# Substitutions in a minibinder against a Cyanophyceae lipase

The target is a lipase from Cyanophyceae.

Target sequence: MSTPNIILEGYLAGAGDYIPIAQKLKNKNLLATVVPLKWWEWVPTVGGRSIASILEKLDQTVNLELEKTGASKVNIIAHSAGGWLSRIYLGDRPYYDKVWNARPKVAKLICLGTPQRSLEPWSLPNLGFVNDNYPDAFYDDIEYICIAGKSVQGKKSTPKKWLAYSSYELTTGQGDAWGDGIIPIEAAYLDGATNIAIDGVYHSPRSGKWYGSQEVVDIWAKYLL

Starting binder sequence: VSYGDDDEWPENLSPEERKEARAAARELLAYLKRAPGGKVLWEIIKPNFSPSLVEALADVDAE

Predicted starting complex, target first:
């Protein structure tokens, strides 16, 4: 049986940018569904607040796809913040007042430009929870694949490089790193995962070649075959 | 520069969804103005996030 692939967006994105990714996977004869979020549904979660409402949508989508297909597990393909949200989803510790415990329902987690560590204040409380309870590629029965883009070195020079410098500094404290323009490579990796850096990949579709571009999908989708 | 043209919002939004999105944009803008590093976050959002989010923020900022 084919394993359903669930696509989870990044912070404030809205599902629309991810529909083309699902179509590219379907063109490879893979089952693909995007978690149906609007960008404003994220707003109650900003400032380090609970992301449980996003996980509810993820869980609903996962359970529907398992029921529709008869599969026992899904793969999760998660962009940016979606990757560390998915790590909470897998876990067996109380997150606020709920245990998500999705580990038995998930075969693979592909993280696309996920800040697995960040000093950024909106992310830090939740990343503290994740990394304290589920460090690294924590579960041996989950295949973790972390894709990092290598398109911009942070420098206090051109506006684009300076924005990258500022974002990397906010993330890891080191602005002069290489990354996807938002997330430095070293923040995107998990020890024990398959960790891949891809040249010329940007964080979002509006910046150029990104994780959802055909050439890049062709690389990481191999882990779904 | 103000950007308040309603035809830049997603065309399929109901009136209630428009109100929800606008209220959410006001809340997000308030967080960006208060947050440590909020100026950097705003500069990240503008070139990297969806036009409808950016337009919503610009619209409520002009209020």

All structures and outcomes described here are computed predictions, and none has been measured in an experiment.

## Step 1: Leucine in place of Glu20, glycine in place of Leu28

With leucine in place of Glu20 and glycine in place of Leu28, predicted binding is far weaker than for the starting design. Both positions lie in the binder's first helix, where Glu20 rests against target Trp40 and Leu28 meets target Leu12, Val43 and Trp122. The variant cannot be placed reliably on the target. Glycine probably removes hydrophobic packing and loosens the helix, although the two effects cannot be separated. Neither substitution is kept.

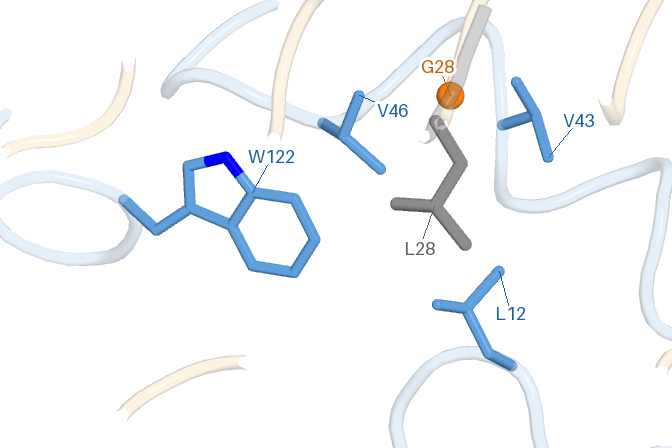
Glycine in place of Leu28, with the old side chain gray, the new residue orange, and target Leu12, Val43, Val46 and Trp122 blue. These views use one predicted model apiece and draw its polar contacts as dashes; the text follows the consensus of the predictions, so the two can differ.

## Step 2: Tyrosine in place of Glu17, glutamate in place of Phe49

A binder with tyrosine in place of Glu17 and glutamate in place of Phe49 is predicted to bind more weakly. Glu17, in the first helix, only grazes target Lys38 and Trp40. The loop residue Phe49 lies against target Leu12 and makes a backbone hydrogen bond to target Arg206. The new pose is uncertain, but a charge beside Leu12 is a plausible cost. The starting design stays.

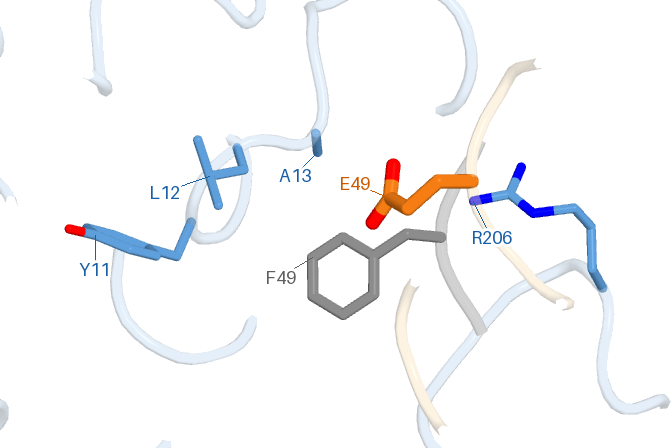
Glutamate in place of Phe49, near target Tyr11, Leu12, Ala13 and Arg206.

## Step 3: Phenylalanine in place of Tyr3 and Tyr31

Phenylalanine in place of both Tyr3 and Tyr31 makes predicted binding stronger. Loop position 3 has no stable contact before or after. In the first helix, position 31 keeps target Val46 and Gly47 but exchanges Arg49 for Trp122, which binder Leu28 and Leu32 no longer contact. Losing the hydroxyl may suit this largely nonpolar patch, though this step alone cannot assign credit. Both substitutions are carried forward.

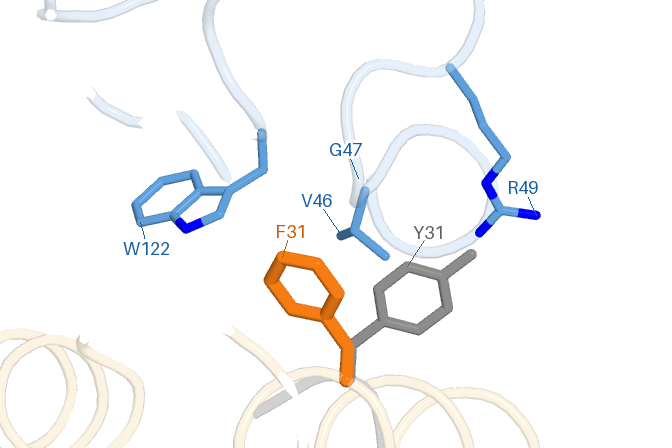
Phenylalanine in place of Tyr31, with target Val46, Gly47, Arg49 and Trp122.

## Step 4: Threonine in place of Ala24, valine in place of Ser52

Threonine in place of Ala24, together with valine in place of Ser52, gives much weaker predicted binding than the best design so far. Ala24, in the first helix, sits against target Trp40 and Val43, while Ser52, in the third, hydrogen-bonds to target Trp39. No dependable pose emerges for the variant. Threonine may crowd its site, and valine's side chain cannot form the hydrogen bond, so either could be responsible. Both are dropped.

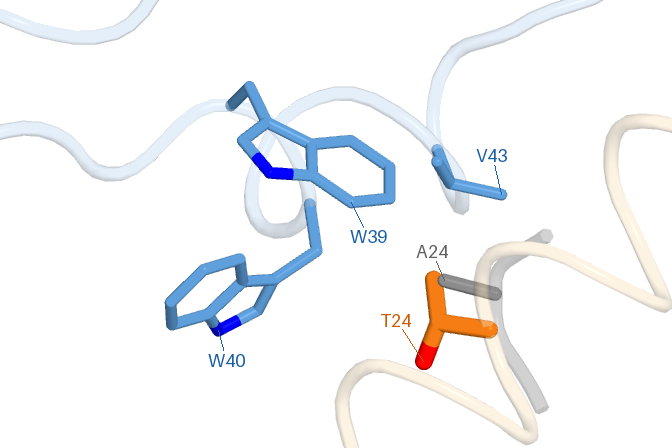
Threonine in place of Ala24, beside target Trp39, Trp40 and Val43.

## Step 5: Lysine in place of Ala21

With lysine in place of Ala21, the design is predicted to bind more tightly. Alanine at this first-helix position reaches only target Trp40, whereas lysine also reaches Trp39. Its flexible chain and positive charge may both suit the electron-rich tryptophan rings. Lys21 joins the best design so far.

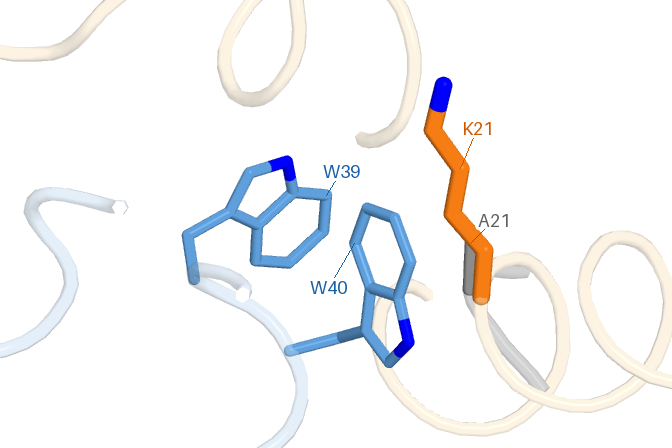
Lysine in place of Ala21, with target Trp39 and Trp40.

## Step 6: Valine in place of Asp5

Valine in place of Asp5 leaves predicted binding about the same. This binder loop residue brushes target Asp17 before and Gly16 after, suggesting a peripheral role. Elsewhere, binder Glu8 gains contact with target Trp40, and binder Ile44 loses target Ser167. Asp5 is retained.

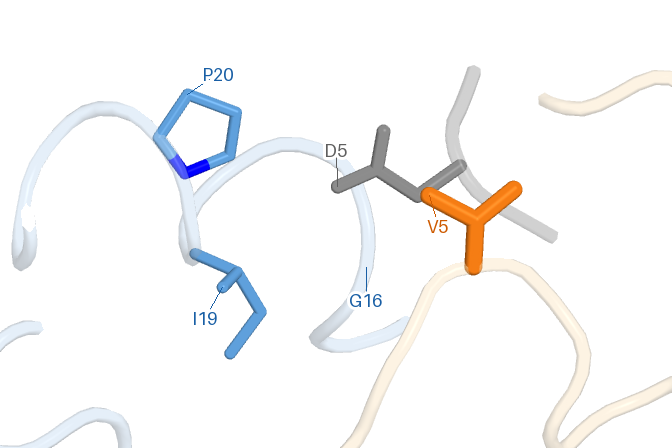
Valine in place of Asp5, near target Gly16, Ile19 and Pro20.

## Step 7: Glutamate in place of Ala24

Glutamate in place of Ala24 yields a design predicted to bind far more weakly. The longer side chain still meets target Trp40 and Val43 and adds Pro44, but the binder shifts, and its Asn48 loses a hydrogen bond to target Ser207. The site seems to need a small nonpolar residue, which would also fit the threonine result in step 4. Alanine stays.

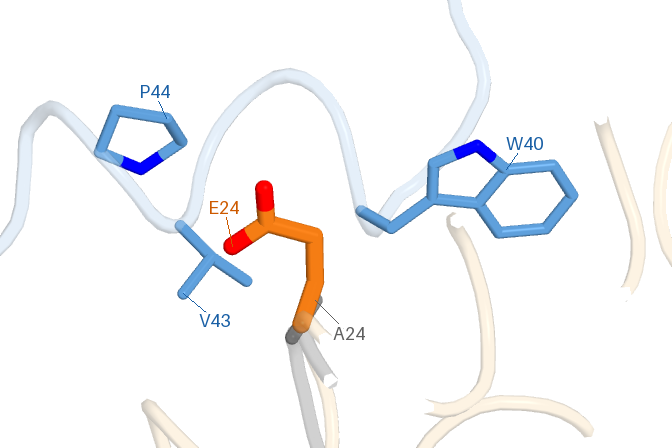
Glutamate in place of Ala24, with target Trp40, Val43 and Pro44.

## Step 8: Methionine in place of Phe3

With methionine in place of Phe3, predicted binding is essentially unchanged. In the best design so far, this loop phenylalanine only skims target Asp17, and methionine finds no lasting partner. The position appears to contribute little, and Phe3 remains.

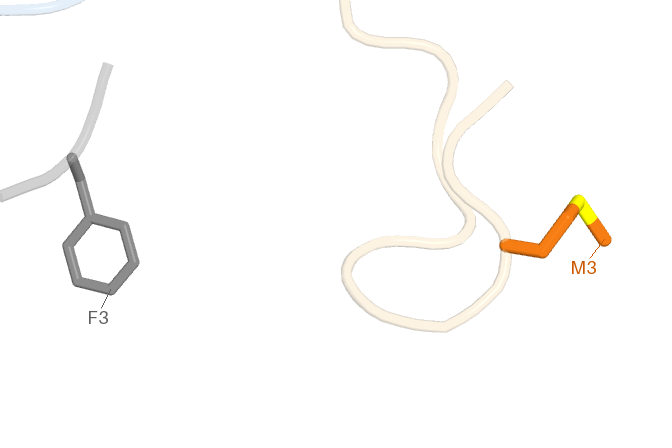
Methionine in place of Phe3, with the old binder overlaid on the new pose and no target residue near enough to draw.

## Step 9: Glycine in place of Asp6, methionine in place of Leu53

Combining glycine in place of Asp6 with methionine in place of Leu53 makes predicted binding weaker. Loop position 6 loses a faint contact with target Gly16. In the third helix, methionine meets target Leu12 and Trp39 just as leucine does. These contacts do not explain the decline, and neither substitution is adopted.

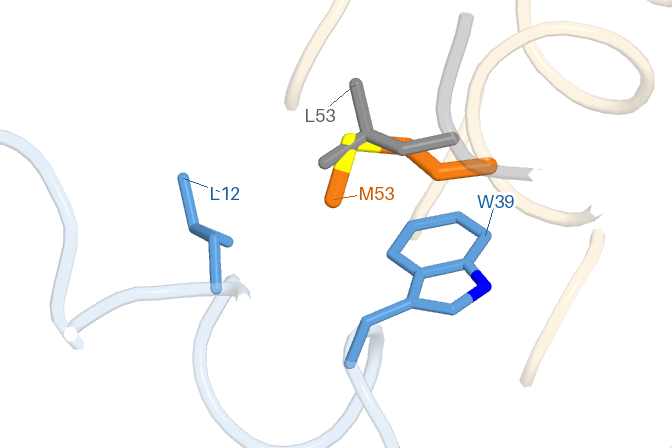
Methionine in place of Leu53, beside target Leu12 and Trp39.

## Step 10: Isoleucine in place of Leu53

A design with isoleucine in place of Leu53 is predicted to bind about as tightly as the best design so far. Both side chains rest on target Leu12 and Trp39, so this patch apparently accepts either branched hydrophobic shape. Leucine is kept.

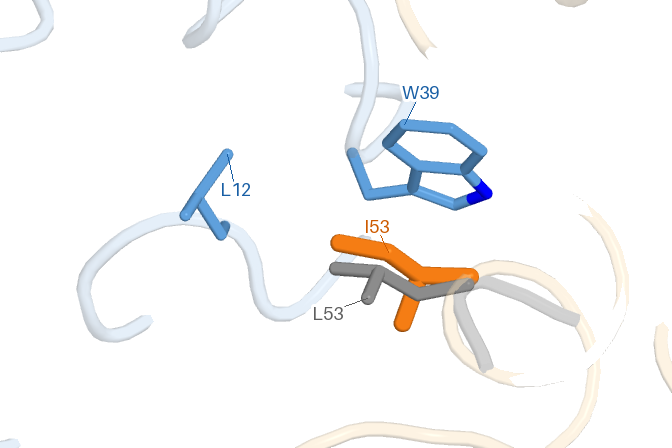
Isoleucine in place of Leu53, beside target Leu12 and Trp39.

## Step 11: Glycine in place of Pro51

Glycine in place of Pro51 makes little difference to predicted binding. The proline, in the binder's third helix, has a glancing contact with target Arg206 that glycine lacks. Neither that contact nor proline's rigidity seems important here. The substitution is set aside.

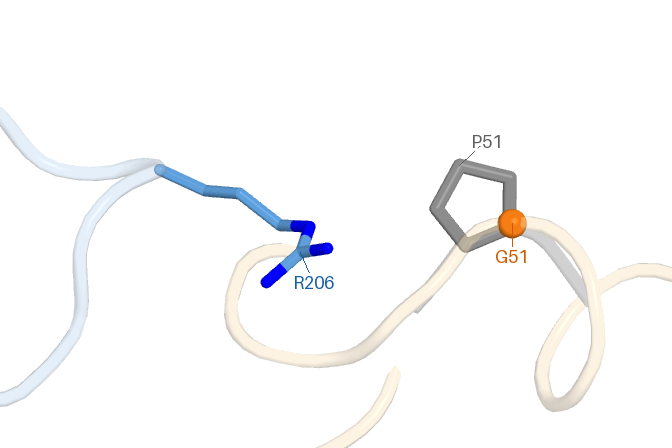
Glycine in place of Pro51, near target Arg206.

## Step 12: Tyrosine in place of Lys21

With tyrosine in place of Lys21, predicted binding is weaker. Tyrosine contacts target Trp39 and Trp40 as lysine does. Binder Glu8 also gains contact with both, including a hydrogen bond to the Trp39 backbone, but binder Asn48 loses its bond to target Ser207. Simply reaching both tryptophans appears insufficient, and lysine's charge or flexibility may matter. Lys21 stays.

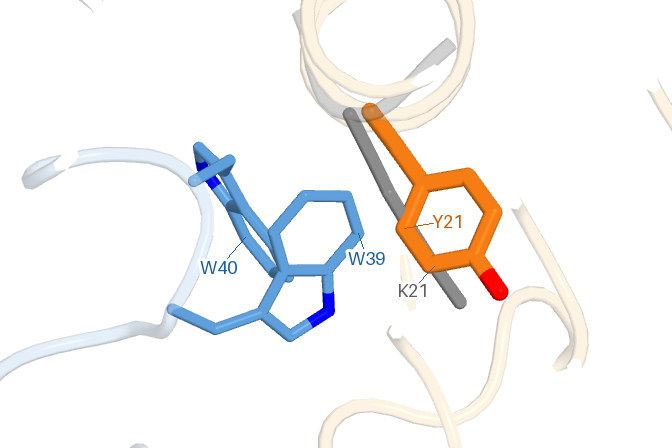
Tyrosine in place of Lys21, with target Trp39 and Trp40.

## Step 13: Aspartate in place of Phe31

Given aspartate in place of Phe31, the binder is predicted to bind more weakly. Aspartate keeps target Val46 and Trp122, loses Gly47 and forms a salt bridge with Arg49. Binder Glu17 pairs with target Lys38, and binder Leu28 and Leu32 regain Trp122, while binder Glu20 leaves target Trp40. The new ion pairs probably do not repay the loss of an aromatic ring from a nonpolar patch. Phe31 is retained.

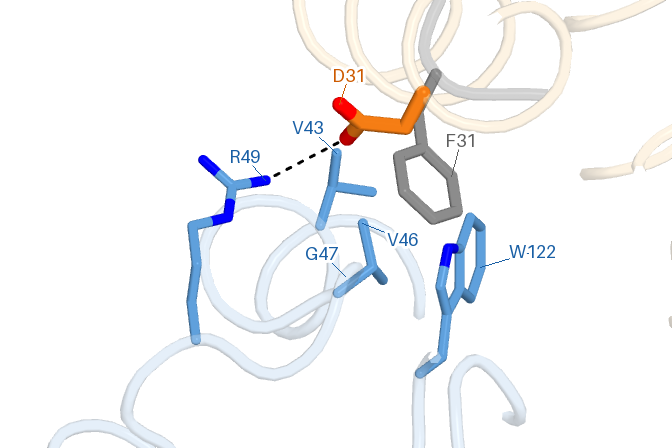
Aspartate in place of Phe31, among target Val43, Val46, Gly47, Arg49 and Trp122.

## Step 14: Tyrosine in place of Phe31

Restoring tyrosine in place of Phe31 weakens predicted binding. The ring keeps target Val46, Gly47 and Trp122 and adds Arg49. Binder Trp9 gains target Ala15 and Pro36, while binder Ile44 loses target Leu163. This reversal isolates the hydroxyl, which may be costly to shield from water, and suggests that position 31 contributes to the gain in step 3. Phenylalanine stays.

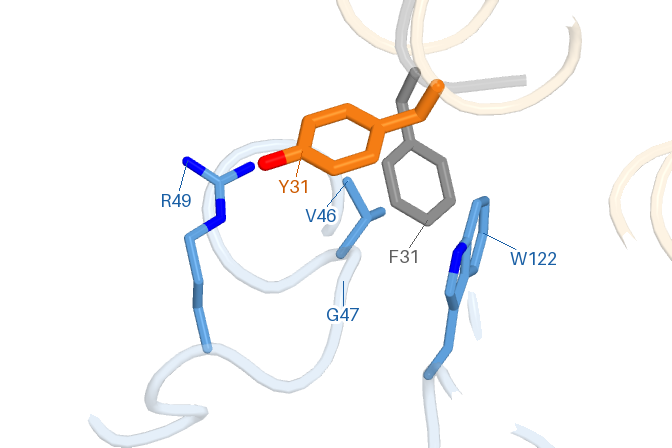
Tyrosine in place of Phe31, with target Val46, Gly47, Arg49 and Trp122.

## Step 15: Glutamate in place of Pro47

With glutamate in place of Pro47, predicted binding is stronger. In the binder's second helix, proline lightly touches target Leu163 and Arg206, and glutamate does the same while also brushing Ser207. Binder Glu43 gains target Leu163, and binder Ile44 loses target Ser167. The direct contacts explain little. Removing proline may regularize the helix, and a negative charge may suit nearby Arg206, though no salt bridge appears. The substitution is kept.

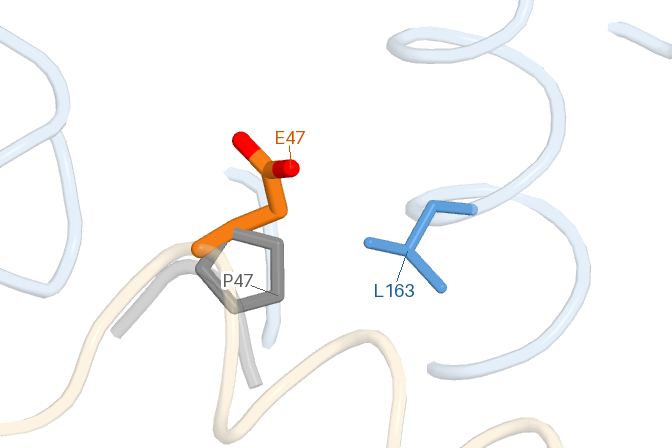
Glutamate in place of Pro47, near target Leu163.

## The resulting design

The best design overall carries Phe3, Lys21, Phe31 and Glu47. It is predicted to bind far more tightly than the starting design, with a confidently modelled interface.

Final binder sequence: VSFGDDDEWPENLSPEERKEKRAAARELLAFLKRAPGGKVLWEIIKENFSPSLVEALADVDAE

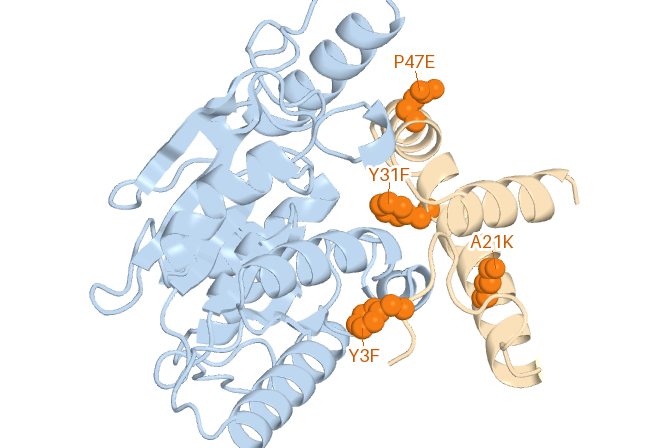
The final complex, with the target pale blue, the binder pale orange and the side chains that differ from the start as orange spheres.

## What this target wants from a binder

The predictions favor a first helix that covers the target's tryptophans and their nonpolar neighbors. Single substitutions support lysine at binder position 21 against target Trp39 and Trp40, a small alanine at 24 against Trp40 and Val43, and phenylalanine at 31 against Val46, Gly47 and Trp122. In the second helix, they favor glutamate over proline at 47.

The binder's hydrophobic Leu28 and Phe49, both against target Leu12, and its Ser52, hydrogen-bonded to target Trp39, appear worth preserving, although the evidence comes from paired substitutions. Position 53 accepts leucine or isoleucine. Other modelled contacts remain untested, including binder Glu27 with target Arg49, binder Val40, Leu41 and Ile44 along a largely nonpolar surface, and the hydrogen bonds from binder Asn48 to target Ser204, Arg206 and Ser207.

The predictions disfavor a larger, charged residue at binder position 24, tyrosine at 21, and a hydroxyl or carboxylate at 31, even when these bring new contacts. The single substitutions at peripheral positions 3, 5 and 51 make little difference.